Biochemist: The target is a TetR family transcriptional regulator from Micromonosporaceae: MSAEPELGLGLRERKKLRTRATIRDQAMRLFAEKGYGETTVEQIAEAADISPSTFFRYFPSKEQLVLVDDYDPIMIREFLNQPAEVPVLTALRRSMEHVFNNMAPEQFEREMARQHLIRTVPELRAAQLDELQRTIALLAEGVAARANRPPDDLESRAFAGAVVGTVMGAMHDDFKFSLERMLAALDFFEGGFPFAR

The starting binder is a nanobody, numbered sequentially: DVQLQESGGGLVQAGGSLRLSCAASGSVDRFVAMGWWRQAPGKEREFVARIFIGDIILLADSVKGRFTISIDSAENTLALQMNRLKPEDTAVYYCFANERPVYWGQGTQVTVSS

Where does it sit?

Structural biologist: On target helices bearing P73 to L80 and D130 to A145, and the R149 to D152 loop. The nanobody's CDR2 covers target I76, R77 and L80, CDR1 meets R134 and L138, and CDR3 and framework tryptophans hold the loop. Nothing is measured: the structures are predicted, and each effect is judged from a model's scoring of the interface.

Biochemist: What do F52L, I56L, L58A and R100K do together?

Structural biologist: Predicted binding is greatly reduced. In CDR2, F52 spans target I76, L80, E141 and G142, whereas leucine reaches only E141, and A58 loses L80. L56 and K100 keep their predecessors' partners, so lost hydrophobic coverage is the likely cost.

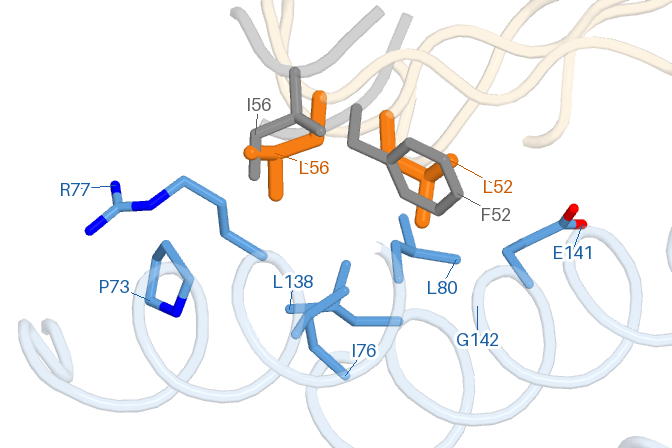
F52L and I56L near target I76, R77 and E141, with old side chains gray, new ones orange and target residues blue. Here and below, any dashes link polar atoms that lie close in one sampled model; the text counts only contacts that most of the models share.

Biochemist: And R30G, R50K, F52L and L58F?

Structural biologist: Computed binding goes down. K50 preserves the salt bridge to target E141, but L52 and F58 both leave L80, and L52 also gives up I76. G30 only grazes R134. No mutation can be blamed individually.

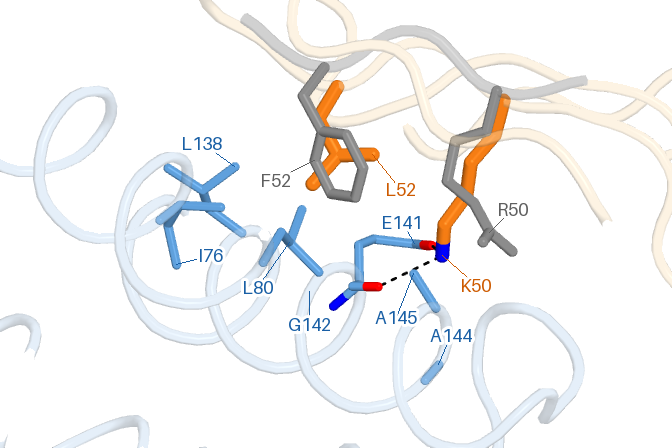
F52L and R50K near target L138, E141 and A145.

Biochemist: What about I53Q alone?

Structural biologist: The predicted effect is negative. This CDR2 isoleucine rests against target P73 and L138; glutamine trades both for a hydrogen bond to R134, apparently poor compensation for nonpolar packing.

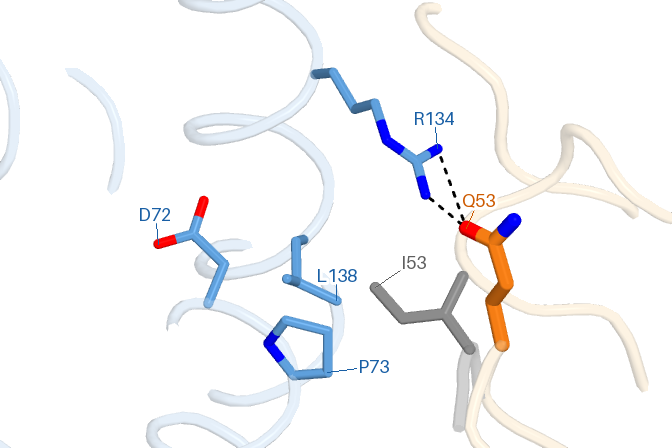
I53Q near target P73, R134 and L138.

Biochemist: And F31L, in CDR1?

Structural biologist: Predicted affinity falls sharply. F31 only brushes target R134, and L31 makes a backbone hydrogen bond to it. The nanobody's V32 loses R134 while its R100 nears that like charge, but these shifts hardly explain so large a drop.

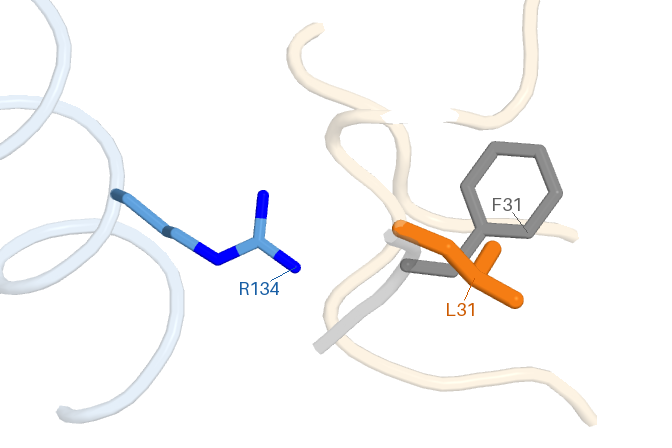
F31L beside target R134.

Biochemist: How do F52L, D55N, L58Y and R100S fare?

Structural biologist: That candidate is inferior by the score. N55 removes a like charge near target E13, and S100 hydrogen-bonds to R157. However, L52 again loses I76 and L80, and Y58 moves from L80 to A145, which may outweigh those gains.

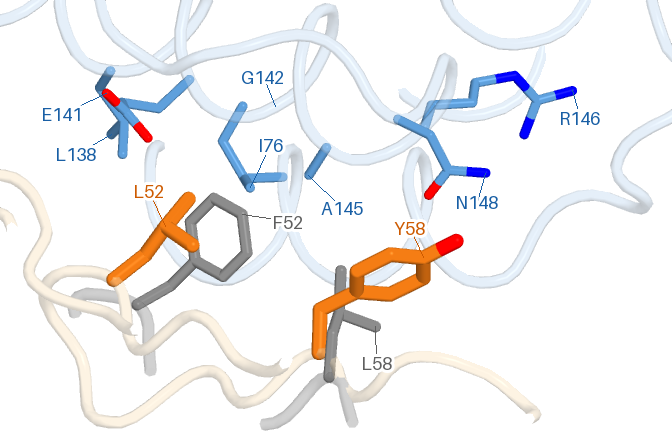
F52L and L58Y near target I76, E141 and A145.

Biochemist: What does V102W do in CDR3?

Structural biologist: Predicted binding is reduced. Valine fits against target P151 and D152. Tryptophan keeps only D152, and the nanobody's W104 loses its hydrogen bond there, suggesting the bulk disturbs the fit.

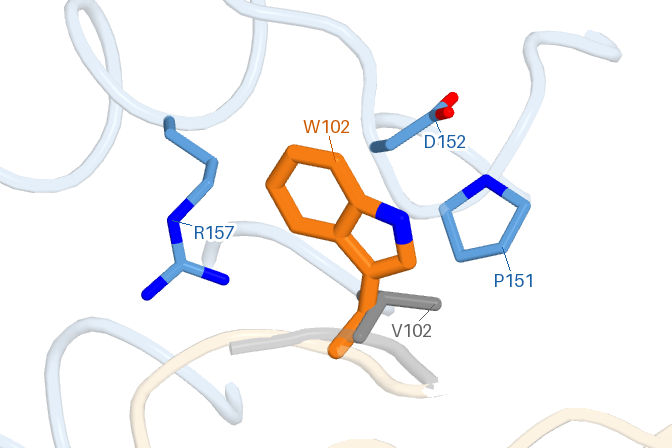
V102W beside target P151 and D152.

Biochemist: And N98D, in the same loop?

Structural biologist: Predicted binding is essentially unchanged. Asparagine hydrogen-bonds to target E141. Aspartate puts a like charge beside it but forms a salt bridge with R157, and the two plausibly cancel.

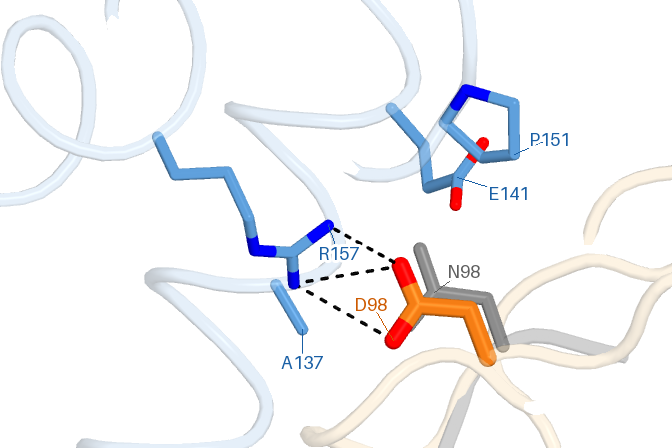
N98D near target E141 and R157.

Biochemist: What happens with G54L?

Structural biologist: Computed binding goes down. This CDR2 glycine makes a backbone hydrogen bond to target R77. Leucine lies against P73 instead, and the nanobody's I53 loses L138. The turn may need glycine's small size or flexibility.

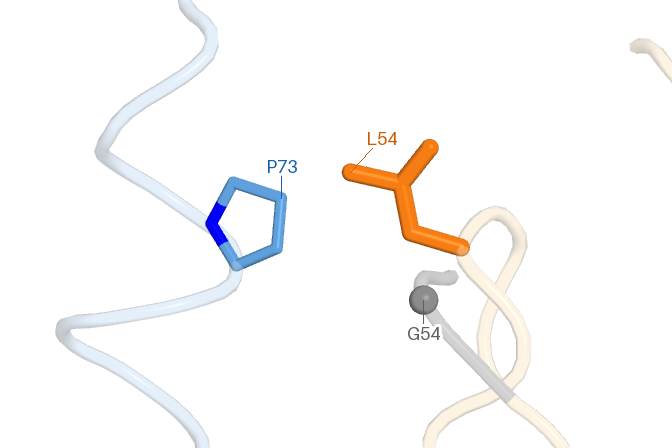
G54L beside target P73.

Biochemist: And R100N, in CDR3?

Structural biologist: Predicted affinity rises, making this the best design so far. Arginine lies against target Q133, while asparagine hydrogen-bonds to R157. A neutral polar group may sit more comfortably beside that positive charge in this setting.

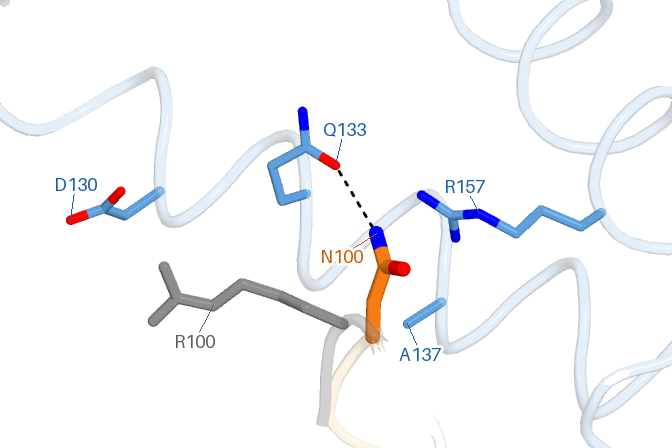
R100N near target Q133 and R157.

Biochemist: On that background, what about R30S?

Structural biologist: The predicted effect is about neutral, so R30 stays. Both residues hydrogen-bond to target R134 through backbone, which may explain the tolerance. A new salt bridge from nanobody D55 to target R12 brings no evident gain.

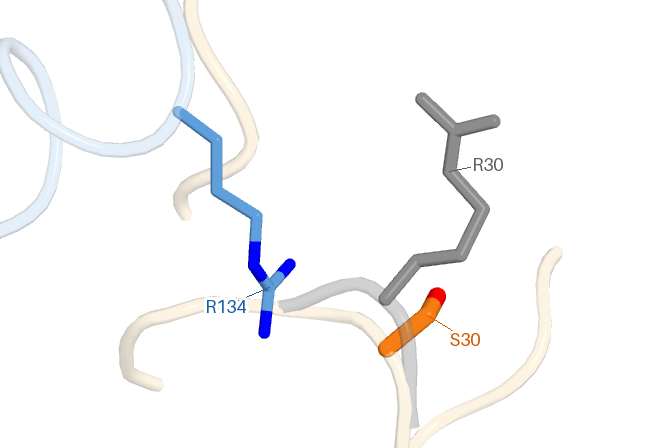
R30S beside target R134.

Biochemist: And P101R?

Structural biologist: Predicted binding is improved, and R101 joins N100 in the best design so far. Proline has no stable contact and arginine just skims target R157, so the benefit may be indirect, through CDR3's shape. The nanobody's N100 now bonds to R157 through backbone, its W104 adds packing on D152, and its I53 reaches D72.

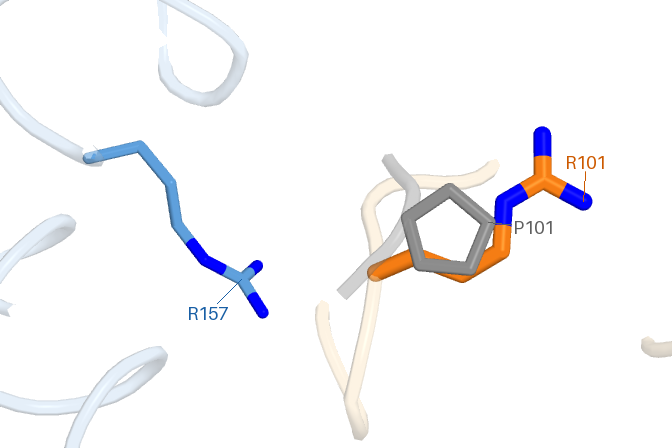
P101R beside target R157.

Biochemist: What about I53S, G54R, N100F and V102F?

Structural biologist: The predicted effect is strongly negative. S53 loses target D72 and L138, and R54 loses the R77 hydrogen bond. F100 keeps the R157 bond and adds Q133, while F102 retains P151 and D152. CDR2 therefore seems the likelier culprit, despite new salt bridges elsewhere.

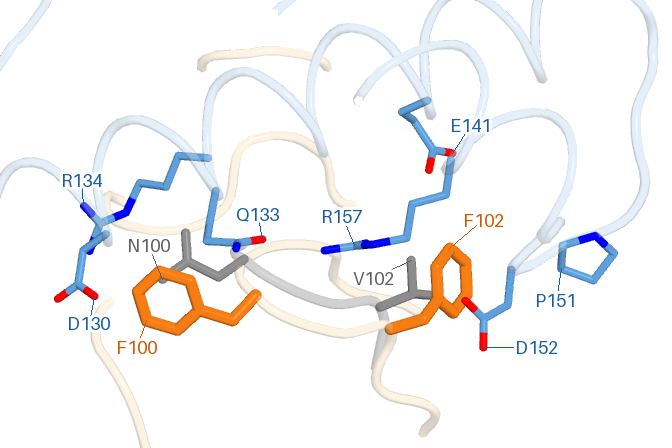
N100F and V102F near target Q133, P151 and R157.

Biochemist: And F31M, D55G, I56V and N100R?

Structural biologist: This candidate is superior by the score and becomes the best design so far. Arginine, back at 100, now lies along target D130, Q133 and R134, forms a salt bridge with D130 and keeps the backbone bond to R157. G55 removes an acid near E13, V56 exchanges I76 for L80, and M31, like F31, has no lasting contact. Better charge matching may help, but no mutation is isolated.

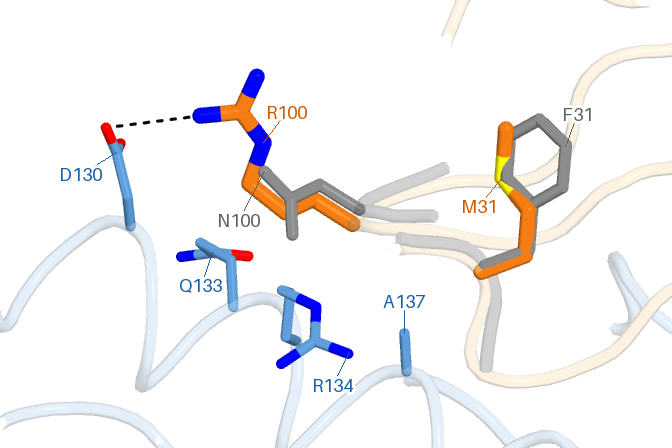
N100R and F31M near target D130, Q133 and R134.

Biochemist: From there, what do M31F, I53P, V56I and R100Y do?

Structural biologist: Computed binding goes down steeply. P53 loses target P73 and L138, I56 loses L80, and Y100 keeps arginine's packing but cannot form the D130 salt bridge. Any of these could contribute; F31 makes no steady contact.

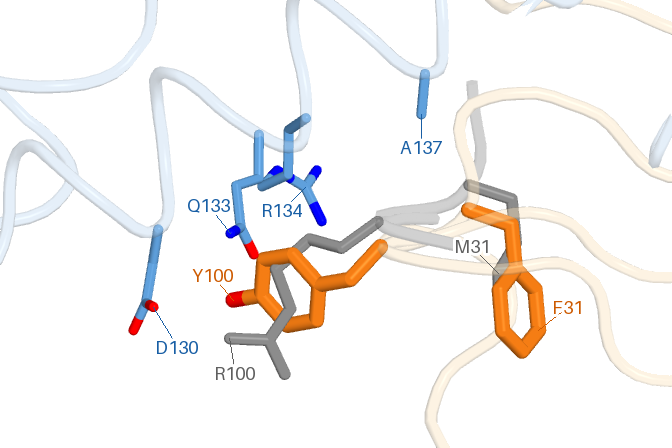
R100Y and M31F near target D130, Q133 and R134.

Biochemist: What about A33T, I53V, V56I and E99Q?

Structural biologist: Predicted affinity falls. T33 adds a hydrogen bond to target E141 and V53 keeps both partners, but I56 swaps L80 for I76 and Q99 loosens from R134. The nanobody's G54 also loses its R77 bond, so several small losses may accumulate.

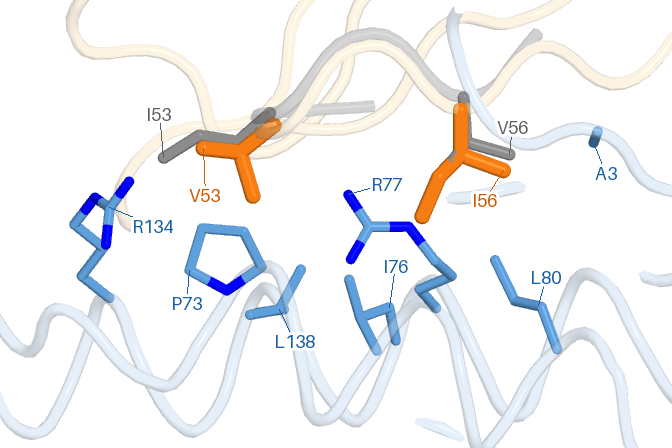
V56I and I53V near target P73, I76 and L80.

Biochemist: And E99P alone?

Structural biologist: Predicted binding hardly changes, and E99 stays. Its packing against target R134 gives way to a backbone hydrogen bond, while the nanobody's D29 gains a salt bridge there. This CDR3 glutamate seems replaceable.

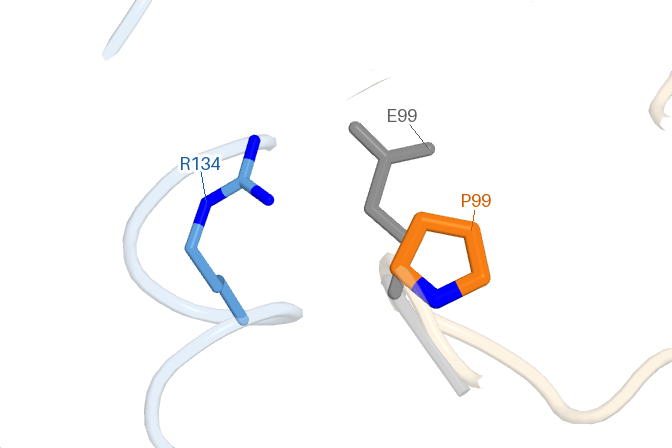
E99P beside target R134.

Biochemist: What do F52L, V56I, L58P and R101W do?

Structural biologist: The candidate is far inferior by the score. I56 adds target I76 and W101 rests on Q133 and R157, but L52 retains only E141, and P58 loses its faint contacts. Losing the aromatic ring probably matters, and proline may distort the strand.

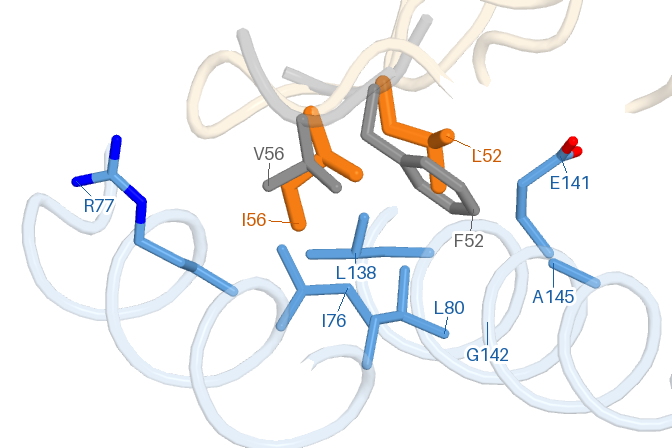
F52L and V56I near target I76, L80 and E141.

Biochemist: Which design is best overall?

Structural biologist: The one carrying F31M, D55G, I56V and P101R, with position 100 back at arginine. Its predicted binding is far better than the start's, and its modelled interface is confident: DVQLQESGGGLVQAGGSLRLSCAASGSVDRMVAMGWWRQAPGKEREFVARIFIGGVILLADSVKGRFTISIDSAENTLALQMNRLKPEDTAVYYCFANERRVYWGQGTQVTVSS

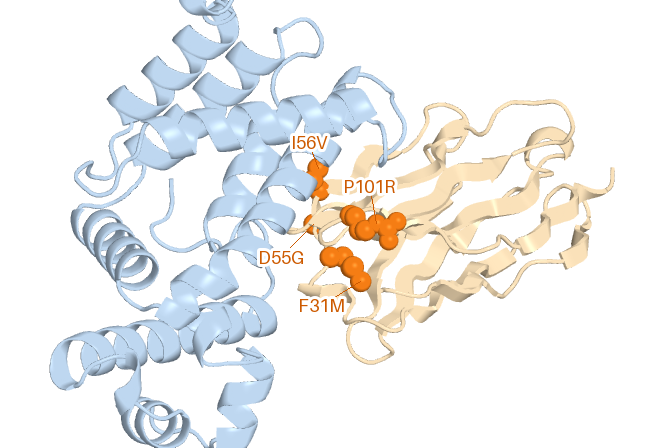
The whole final complex, with the target pale blue, the binder pale orange and side chains that differ from the start as orange spheres.

Biochemist: So what does this target want?

Structural biologist: The predictions favor a nonpolar CDR2: phenylalanine at 52 over target I76, L80, E141 and G142, isoleucine at 53 against P73 and L138, and glycine at 54 bonding to R77. Glycine at 55 and valine at 56 belong to the best design, though neither is assessed alone.

Target E141 is met by the nanobody's R50 and N98, and the loop around P151 by W37, F96, a compact V102 and W104. In CDR3, the predictions favor arginine over proline at 101. Position 100 seems to depend on context: asparagine is preferred in the starting design, while arginine reaches target D130 in the final one. Positions 30, 98 and 99 show some tolerance.

The predictions argue against leucine at 31 or 54, glutamine at 53 and tryptophan at 102. Every candidate with leucine at 52 also fares worse, though always alongside other mutations.